Minibinder variants against a Chloropicon outer envelope pore protein

The target is an outer envelope pore protein from the green alga Chloropicon. Its site is a surface of beta strands and neighbouring loops, covered by the two helices of a 68-residue minibinder.

Target sequence: METRLEYDNKRRSLSLVAKERFVSDDSVVLTVQGRLNTKTGACEGKLALKKKFFPEATNKWYTRADLGASYQTKTDEIEYGVEAKKSFELTDDGLLKLDVNGGLHMSAARRRTWTGKVEVSQKIFNFTEDQDLKISVGYDVAGLKPYGQVRENNWTLDTDFRRNWSLKYDL

Starting binder sequence: QTLAERREERRREKNKGKEEKNREIAREVIFIFFAHLIYQKKYGLSESERQYYAYKIVIYTIEKFKSL

The predicted pose of the binder on its target:
Amino acid sequence: METRLEYDNKRRSLSLVAKERFVSDDSVVLTVQGRLNTKTGACEGKLALKKKFFPEATNKWYTRADLGASYQTKTDEIEYGVEAKKSFELTDDGLLKLDVNGGLHMSAARRRTWTGKVEVSQKIFNFTEDQDLKISVGYDVAGLKPYGQVRENNWTLDTDFRRNWSLKYDL
Amino acid sequence: QTLAERREERRREKNKGKEEKNREIAREVIFIFFAHLIYQKKYGLSESERQYYAYKIVIYTIEKFKSL
């Protein structure tokens, strides 16, 4: 995703997000991102630099790990962190996956935080002609709440299975 | 190579030229975001002024992608 429109029903706001990644030969990735909220006119920027470990996996079960730092104009803080992901292809065709994600983050203002989630996803190619579908259900371990996602081509719908949802369109 | 990986590779190959143009537009939009952020801070824009420019930036961006 390079550019996206996002709508959040909780805030009833439309945002424009643009992101670009610059990848070096050493698996160092610089990410530059901007976010613009059309309801408030707020404009926010983010710069992130990450070193990726194990960027290529040759088996069905693989691990990725990242070490990095980021800066956000909203908080005017630098945040450091490590993240890891373990993926399991539950079927031989690779259409059903189990993903486990975790991370540790530190900044002077927030000290330390952690993230964790478990997600199962199912891909369905050519649901109709040229329509690819991905259905995901997961649990945010740090936030202690479930979540769901349906992606169809450029559209993404996120839900918490309660009142909150968001709709995203990749331009 | 799994079916999922094969499908992803075919989709990327099919859209290669379009992805390059999308990245060019994304870089332009990001430049506009940071320029506008600096402008807001320098001149102390009101909420309605910020909302006006936000609207114009979104319309500009949509028009750039329509021209692909």
């Amino acid at each position: 995703m390079e550019t996206r429109l996002e709508y959040d029903n909780k805030r009833r706001s439309l945002s424009l997000v643009a992101k670009e990644r610059f990848v070096s030969d050493d698996s160092v990735v610089l990410t530059v991102q901007g976010r613009l909220n059309t309801k408030t006119g707020a404009c926010e920027g983010k710069l992130a630099l990450k070193k990726k470990f194990f960027p290529e996996a040759t088996n069905k079960w693989y691990t990725r790990a990242d070490l990095g730092a980021s800066y956000q104009t909203k908080t005017d803080e630098i945040e450091y962190g490590v993240e890891a992901k373990k993926s399991f292809e539950l079927t031989d065709d690779g259409l059903l996956k189990l993903d486990v994600n975790g991370g540790l983050h530190m900044s002077a203002a927030r000290r330390r935080t952690w993230t964790g989630k478990v997600e199962v996803s199912q891909k369905i190619f050519n649901f109709t002609e040229d329509q690819d579908l991905k259905i995901s259900v997961g649990y945010d371990v740090a936030g202690l709440k479930p979540y769901g996602q349906v992606r169809e081509n450029n559209w993404t719908l996120d839900t918490d299975f309660r009142r909150n949802w968001s709709l995203k369109y990749d331009l | 190579q799994t079916l999922a990986e094969r499908r992803e590779e075919r989709r990327r190959e099919k859209n290669k030229g379009k992805e390059e143009k999308n990245r060019e537009i994304a870089r332009e939009v990001i430049f506009i975001f940071f320029a506008h952020l600096i402008y807001q801070k320098k001149y102390g824009l009101s909420e309605s002024e910020r909302q006006y420019y936000a609207y114009k930036i979104v319309i500009y961006t949509i028009e750039k992608f329509k021209s692909l």

All structures and binding outcomes here are computed predictions, not measurements. Each design is made from and compared with the running best, initially the starting binder.

The predicted verdict on R50P is greatly reduced binding. In helix 2, R50 rests against target G41, whereas the proline variant cannot be placed reliably on the target. Proline lacks a backbone NH and may distort the helix.

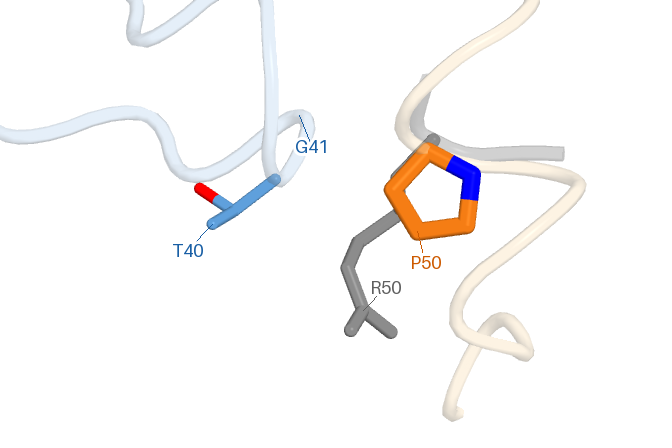
R50P near target T40 and G41, with the old side chain gray, the new one orange and target residues blue. Here and below, any dashes link polar atoms that lie close in one sampled model; the description keeps to bonds found in a majority of the models.

The Q51H variant's predicted affinity falls sharply. Binder Q51 hydrogen-bonds to the backbone of target K39 and lies against K39 and T40. No dependable complex emerges with histidine, whose ring may be unable to reproduce the flexible amide's reach to this loop.

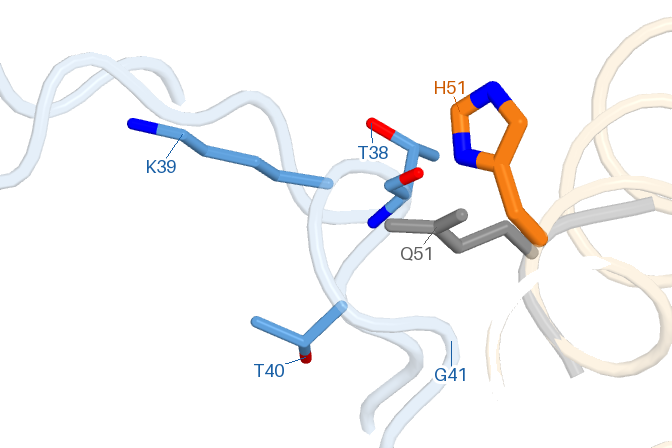
Q51H beside target T38, K39, T40 and G41.

Modelled binding under F65M is severely impaired. F65, near the end of helix 2, contacts target T3 and L171. The variant's position on the target is uncertain, but flexible methionine plausibly offers a poorer packing surface than the flat ring.

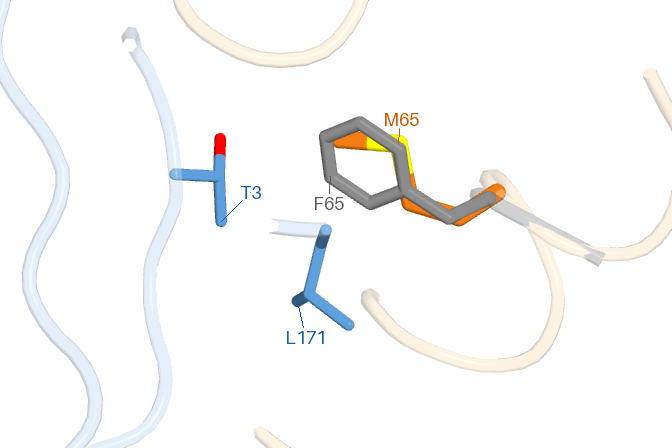
F65M with target T3 and L171.

For R7H, the computed verdict is improved binding. In helix 1, R7 touches target F125, hydrogen-bonds to N126 and forms a salt bridge with D132. Histidine keeps the F125 contact and both packs against and hydrogen-bonds to D132, suggesting that a shorter side chain fits well enough to outweigh the lost salt bridge. This design becomes the running best.

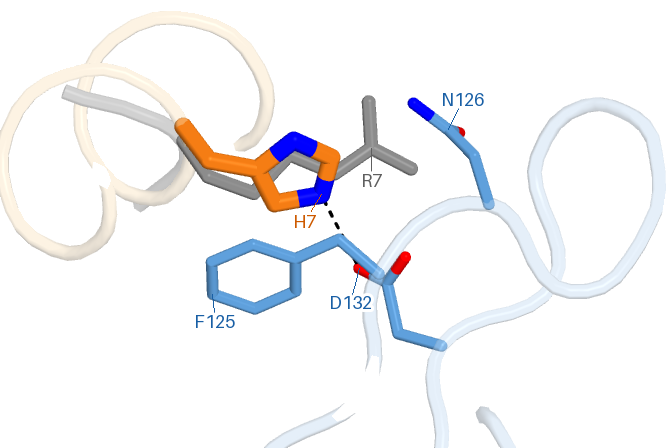
R7H among target F125, N126 and D132.

The T2L+R50S variant's expected affinity drops steeply. Binder T2 sits against target D93, but leucine finds no lasting partner. Binder L3 and A4 lose their backbone hydrogen bonds to D93, while binder Q1 gains one to target D92. Serine retains the contact with target G41, so the rearranged N-terminus is a plausible cause, although neither substitution is tested alone.

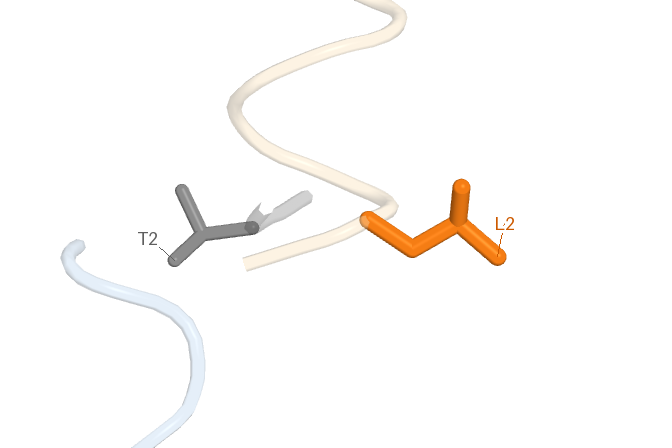
T2L, with the old binder laid onto the new pose and no target residue near enough to draw.

Binding under A26Q is predicted to be much weaker. Binder A26 lies against target E2, and glutamine keeps that contact while bonding to the E2 backbone. However, binder T2, R23 and V29 lose their packing against target D93, E2 and A18 respectively. The longer side chain may nudge helix 1 out of place.

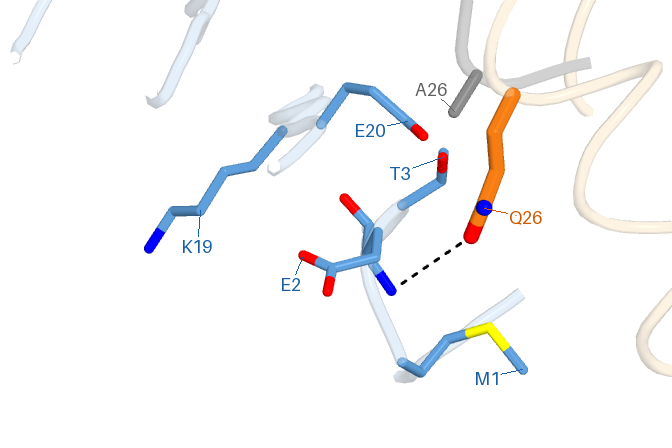
A26Q near target E2, T3, K19 and E20.

The modelled verdict on V29N is greatly reduced binding. Binder V29 packs against target A18, whereas asparagine only grazes T3, L16 and A18. Binder T2 and L3 also lose packing with target D93. A polar amide probably suits this largely nonpolar patch poorly.

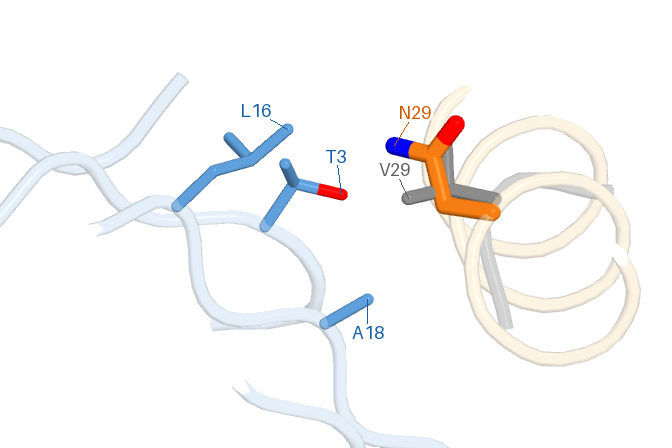
V29N facing target T3, L16 and A18.

The F33L variant's predicted affinity increases. Binder F33 spreads over target L16, G34, R35, L36 and C43. Leucine keeps only G34, L36 and C43, but binder F34 now reaches target Q33. The smaller hydrophobic side chain may let the helix settle better against the strands. F33L joins R7H in the running best.

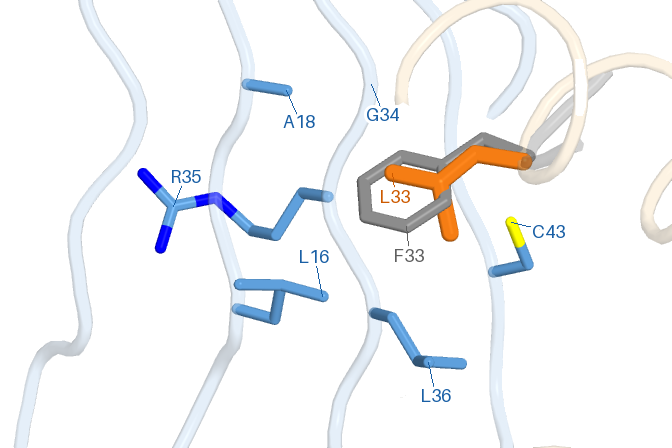
F33L over target L16, G34, R35, L36 and C43.

Computed binding under I30V+A54L is severely impaired. Binder I30 nestles among target A18, K19, E20 and V32, and binder A54 meets target L36. The variant yields no trustworthy arrangement. Valine might leave a gap, or leucine might crowd a tight spot, but their effects cannot be separated.

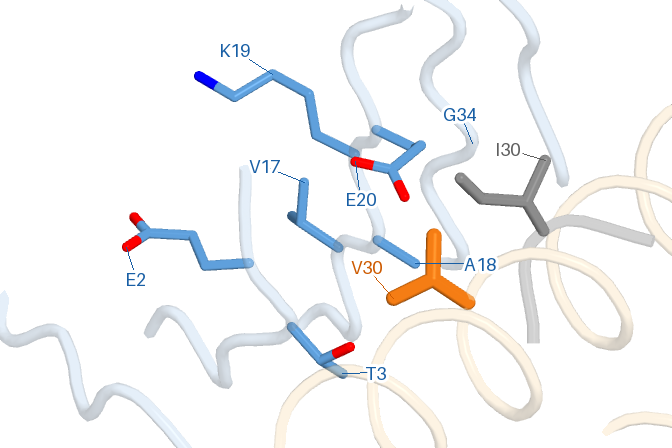
I30V laid onto the earlier design's pose, near target A18, K19 and E20.

The predicted verdict on H7E+R23V is essentially unchanged binding. Glutamate keeps histidine's contact with target F125 but not those with D132. Binder R23 rests on target M1 in the running best, while valine only brushes M1 and E20. A new hydrogen bond from binder R11 to target N126 may offset these losses. Neither substitution is kept.

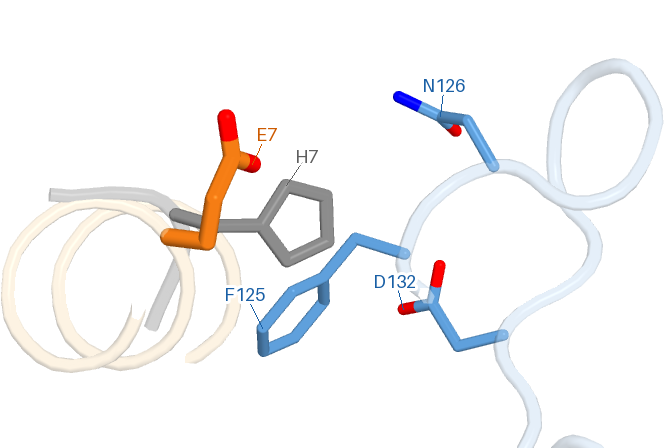
H7E with target F125, N126 and D132.

The R11Y+F65I variant's modelled affinity decreases. Binder R11 forms a salt bridge with target D132, while uncharged tyrosine makes no stable contact. At binder position 65, isoleucine holds target L171 but loses T3. Either loss could contribute.

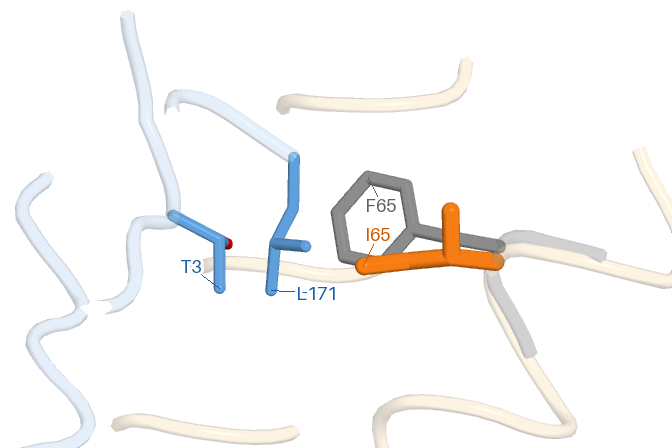
F65I beside target T3 and L171.

Binding under E8V+F34Y is expected to be roughly preserved. Valine gives up binder E8's salt bridge to target K123. Tyrosine keeps phenylalanine's packing against target V32, Q33 and G45 and adds hydrogen bonds to the Q33 and K46 backbones. Gains and losses may cancel, and the running best stands.

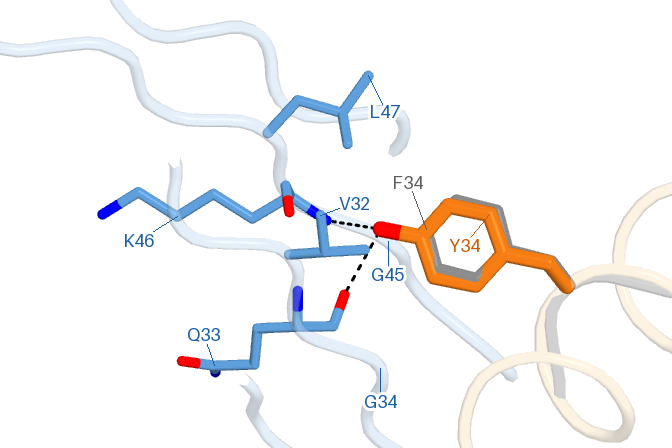
F34Y among target V32, Q33, G45 and K46.

For A26T, the computed verdict is little change in binding. Threonine retains alanine's contact with target E2 and hydrogen-bonds to T3, while binder H7 loses its packing against target D132. Set beside A26Q, this suggests room for a short side chain only. The running best keeps alanine.

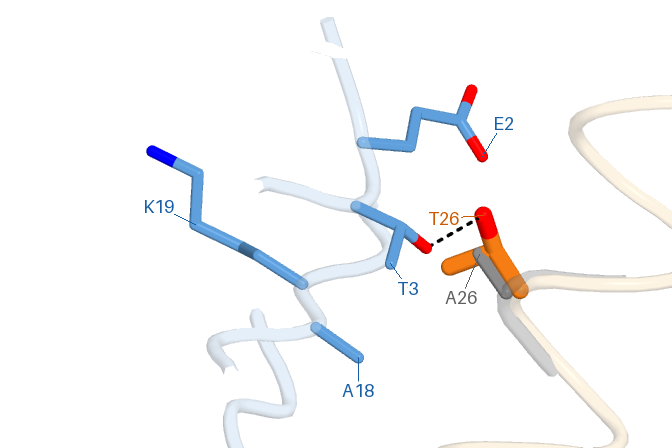
A26T near target E2, T3, A18 and K19.

The K16P+L37E variant's predicted affinity is about maintained. Neither residue at binder position 16 engages the target consistently. Glutamate keeps leucine's contacts with target C43 and T73, adds E44, and hydrogen-bonds to T73 and the G45 backbone. Meanwhile, binder L3 and A4 lose their backbone bonds to target D93, perhaps because proline bends helix 1. The pair is not carried forward.

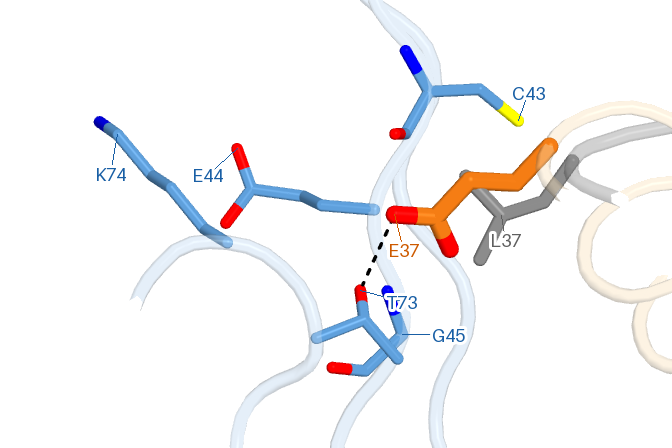
L37E with target C43, E44, G45 and T73.

Modelled binding under T2N+R11K is improved. Asparagine stays against target D93, like threonine, and adds a hydrogen bond to E89. Lysine preserves arginine's salt bridge to target D132. Binder L3 loses its backbone bond to target D93 but gains packing with L95 and F125. A better-seated N-terminus may explain the gain, though the credit belongs to the pair. Both enter the running best.

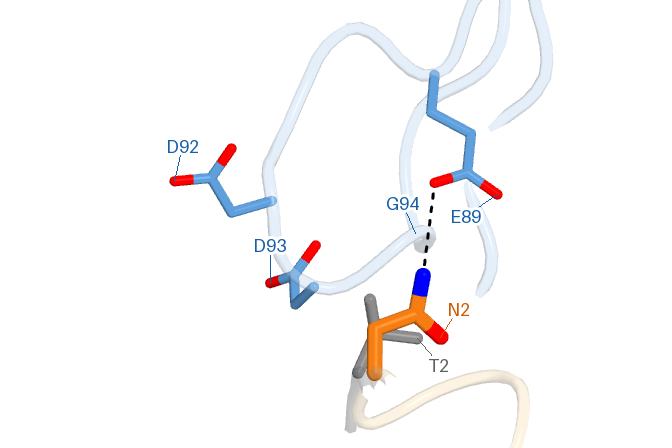
T2N beside target E89, D92, D93 and G94.

The predicted verdict on T61I is reduced binding. Both side chains touch target L16, but with isoleucine present, binder V58 no longer does. Binder L33 and H36 gain contacts with target R35 and C43 respectively, so the contacts do not clearly explain the decline.

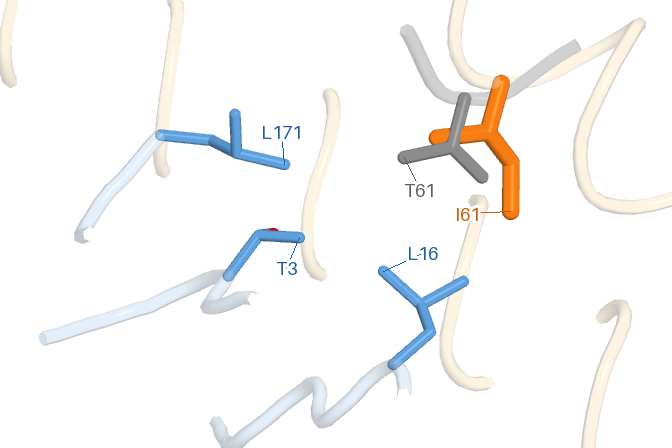
T61I near target T3, L16 and L171.

The A26T+L37E variant's computed affinity stays about level. Both positions keep their earlier packing, with threonine again hydrogen-bonding to target T3, and glutamate to target T73 and the G45 backbone. Binder Q51 loses contact with target T40. The new bonds may only repay the cost of stripping water from polar groups, and neither substitution is retained.

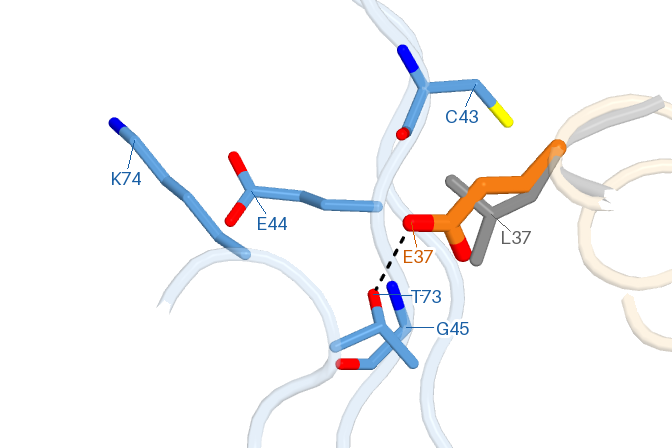
L37E facing target C43, E44, G45, T73 and K74.

The best design overall is T2N+R7H+R11K+F33L, which has a confidently modelled interface and is predicted to bind far better than the starting binder.

Its sequence: QNLAERHEERKREKNKGKEEKNREIAREVIFILFAHLIYQKKYGLSESERQYYAYKIVIYTIEKFKSL

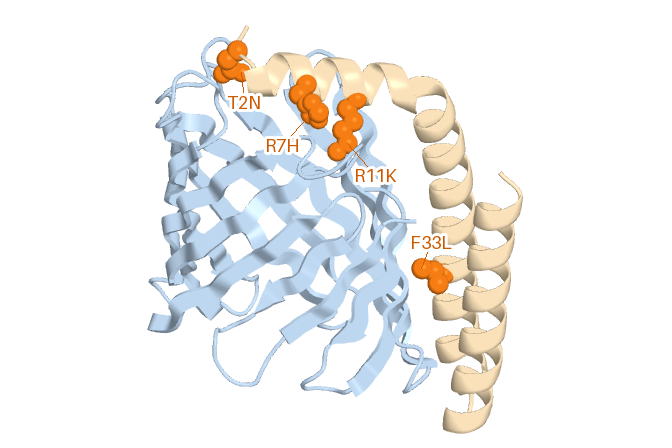
The whole final complex, with the target pale blue, the binder pale orange and the side chains that differ from the start as orange spheres.

Against this target, the predictions favor a hydrophobic centre with closely matched side-chain sizes. Binder V29, I30, L33, F34 and L37 cover the strands around target A18, V32 and C43, with leucine preferred to phenylalanine at 33. In helix 2, A54, I57, V58 and T61 cover target L36 and L16. Aromatic F65 is favored against target T3 and L171, as is Q51 at the target's K39 loop.

Around that centre, they favor polar partners for the target's charged residues: histidine at binder position 7 beside target F125 and D132, and asparagine at 2 combined with lysine at 11. Binder A4 bonds to the target D93 backbone, while salt bridges link binder E8 to target K123, binder K14 to target D130, and binder R23 and R27 to target E20.

The predictions disfavor proline at binder position 50, histidine at 51, methionine at 65, a long side chain at 26, a polar amide at 29 and isoleucine at 61. T2L+R50S, I30V+A54L and R11Y+F65I are disfavored as pairs. Designs with extra hydrogen bonds from positions 26, 34 or 37 show no predicted gain, so fit appears to matter more there than added polar contacts.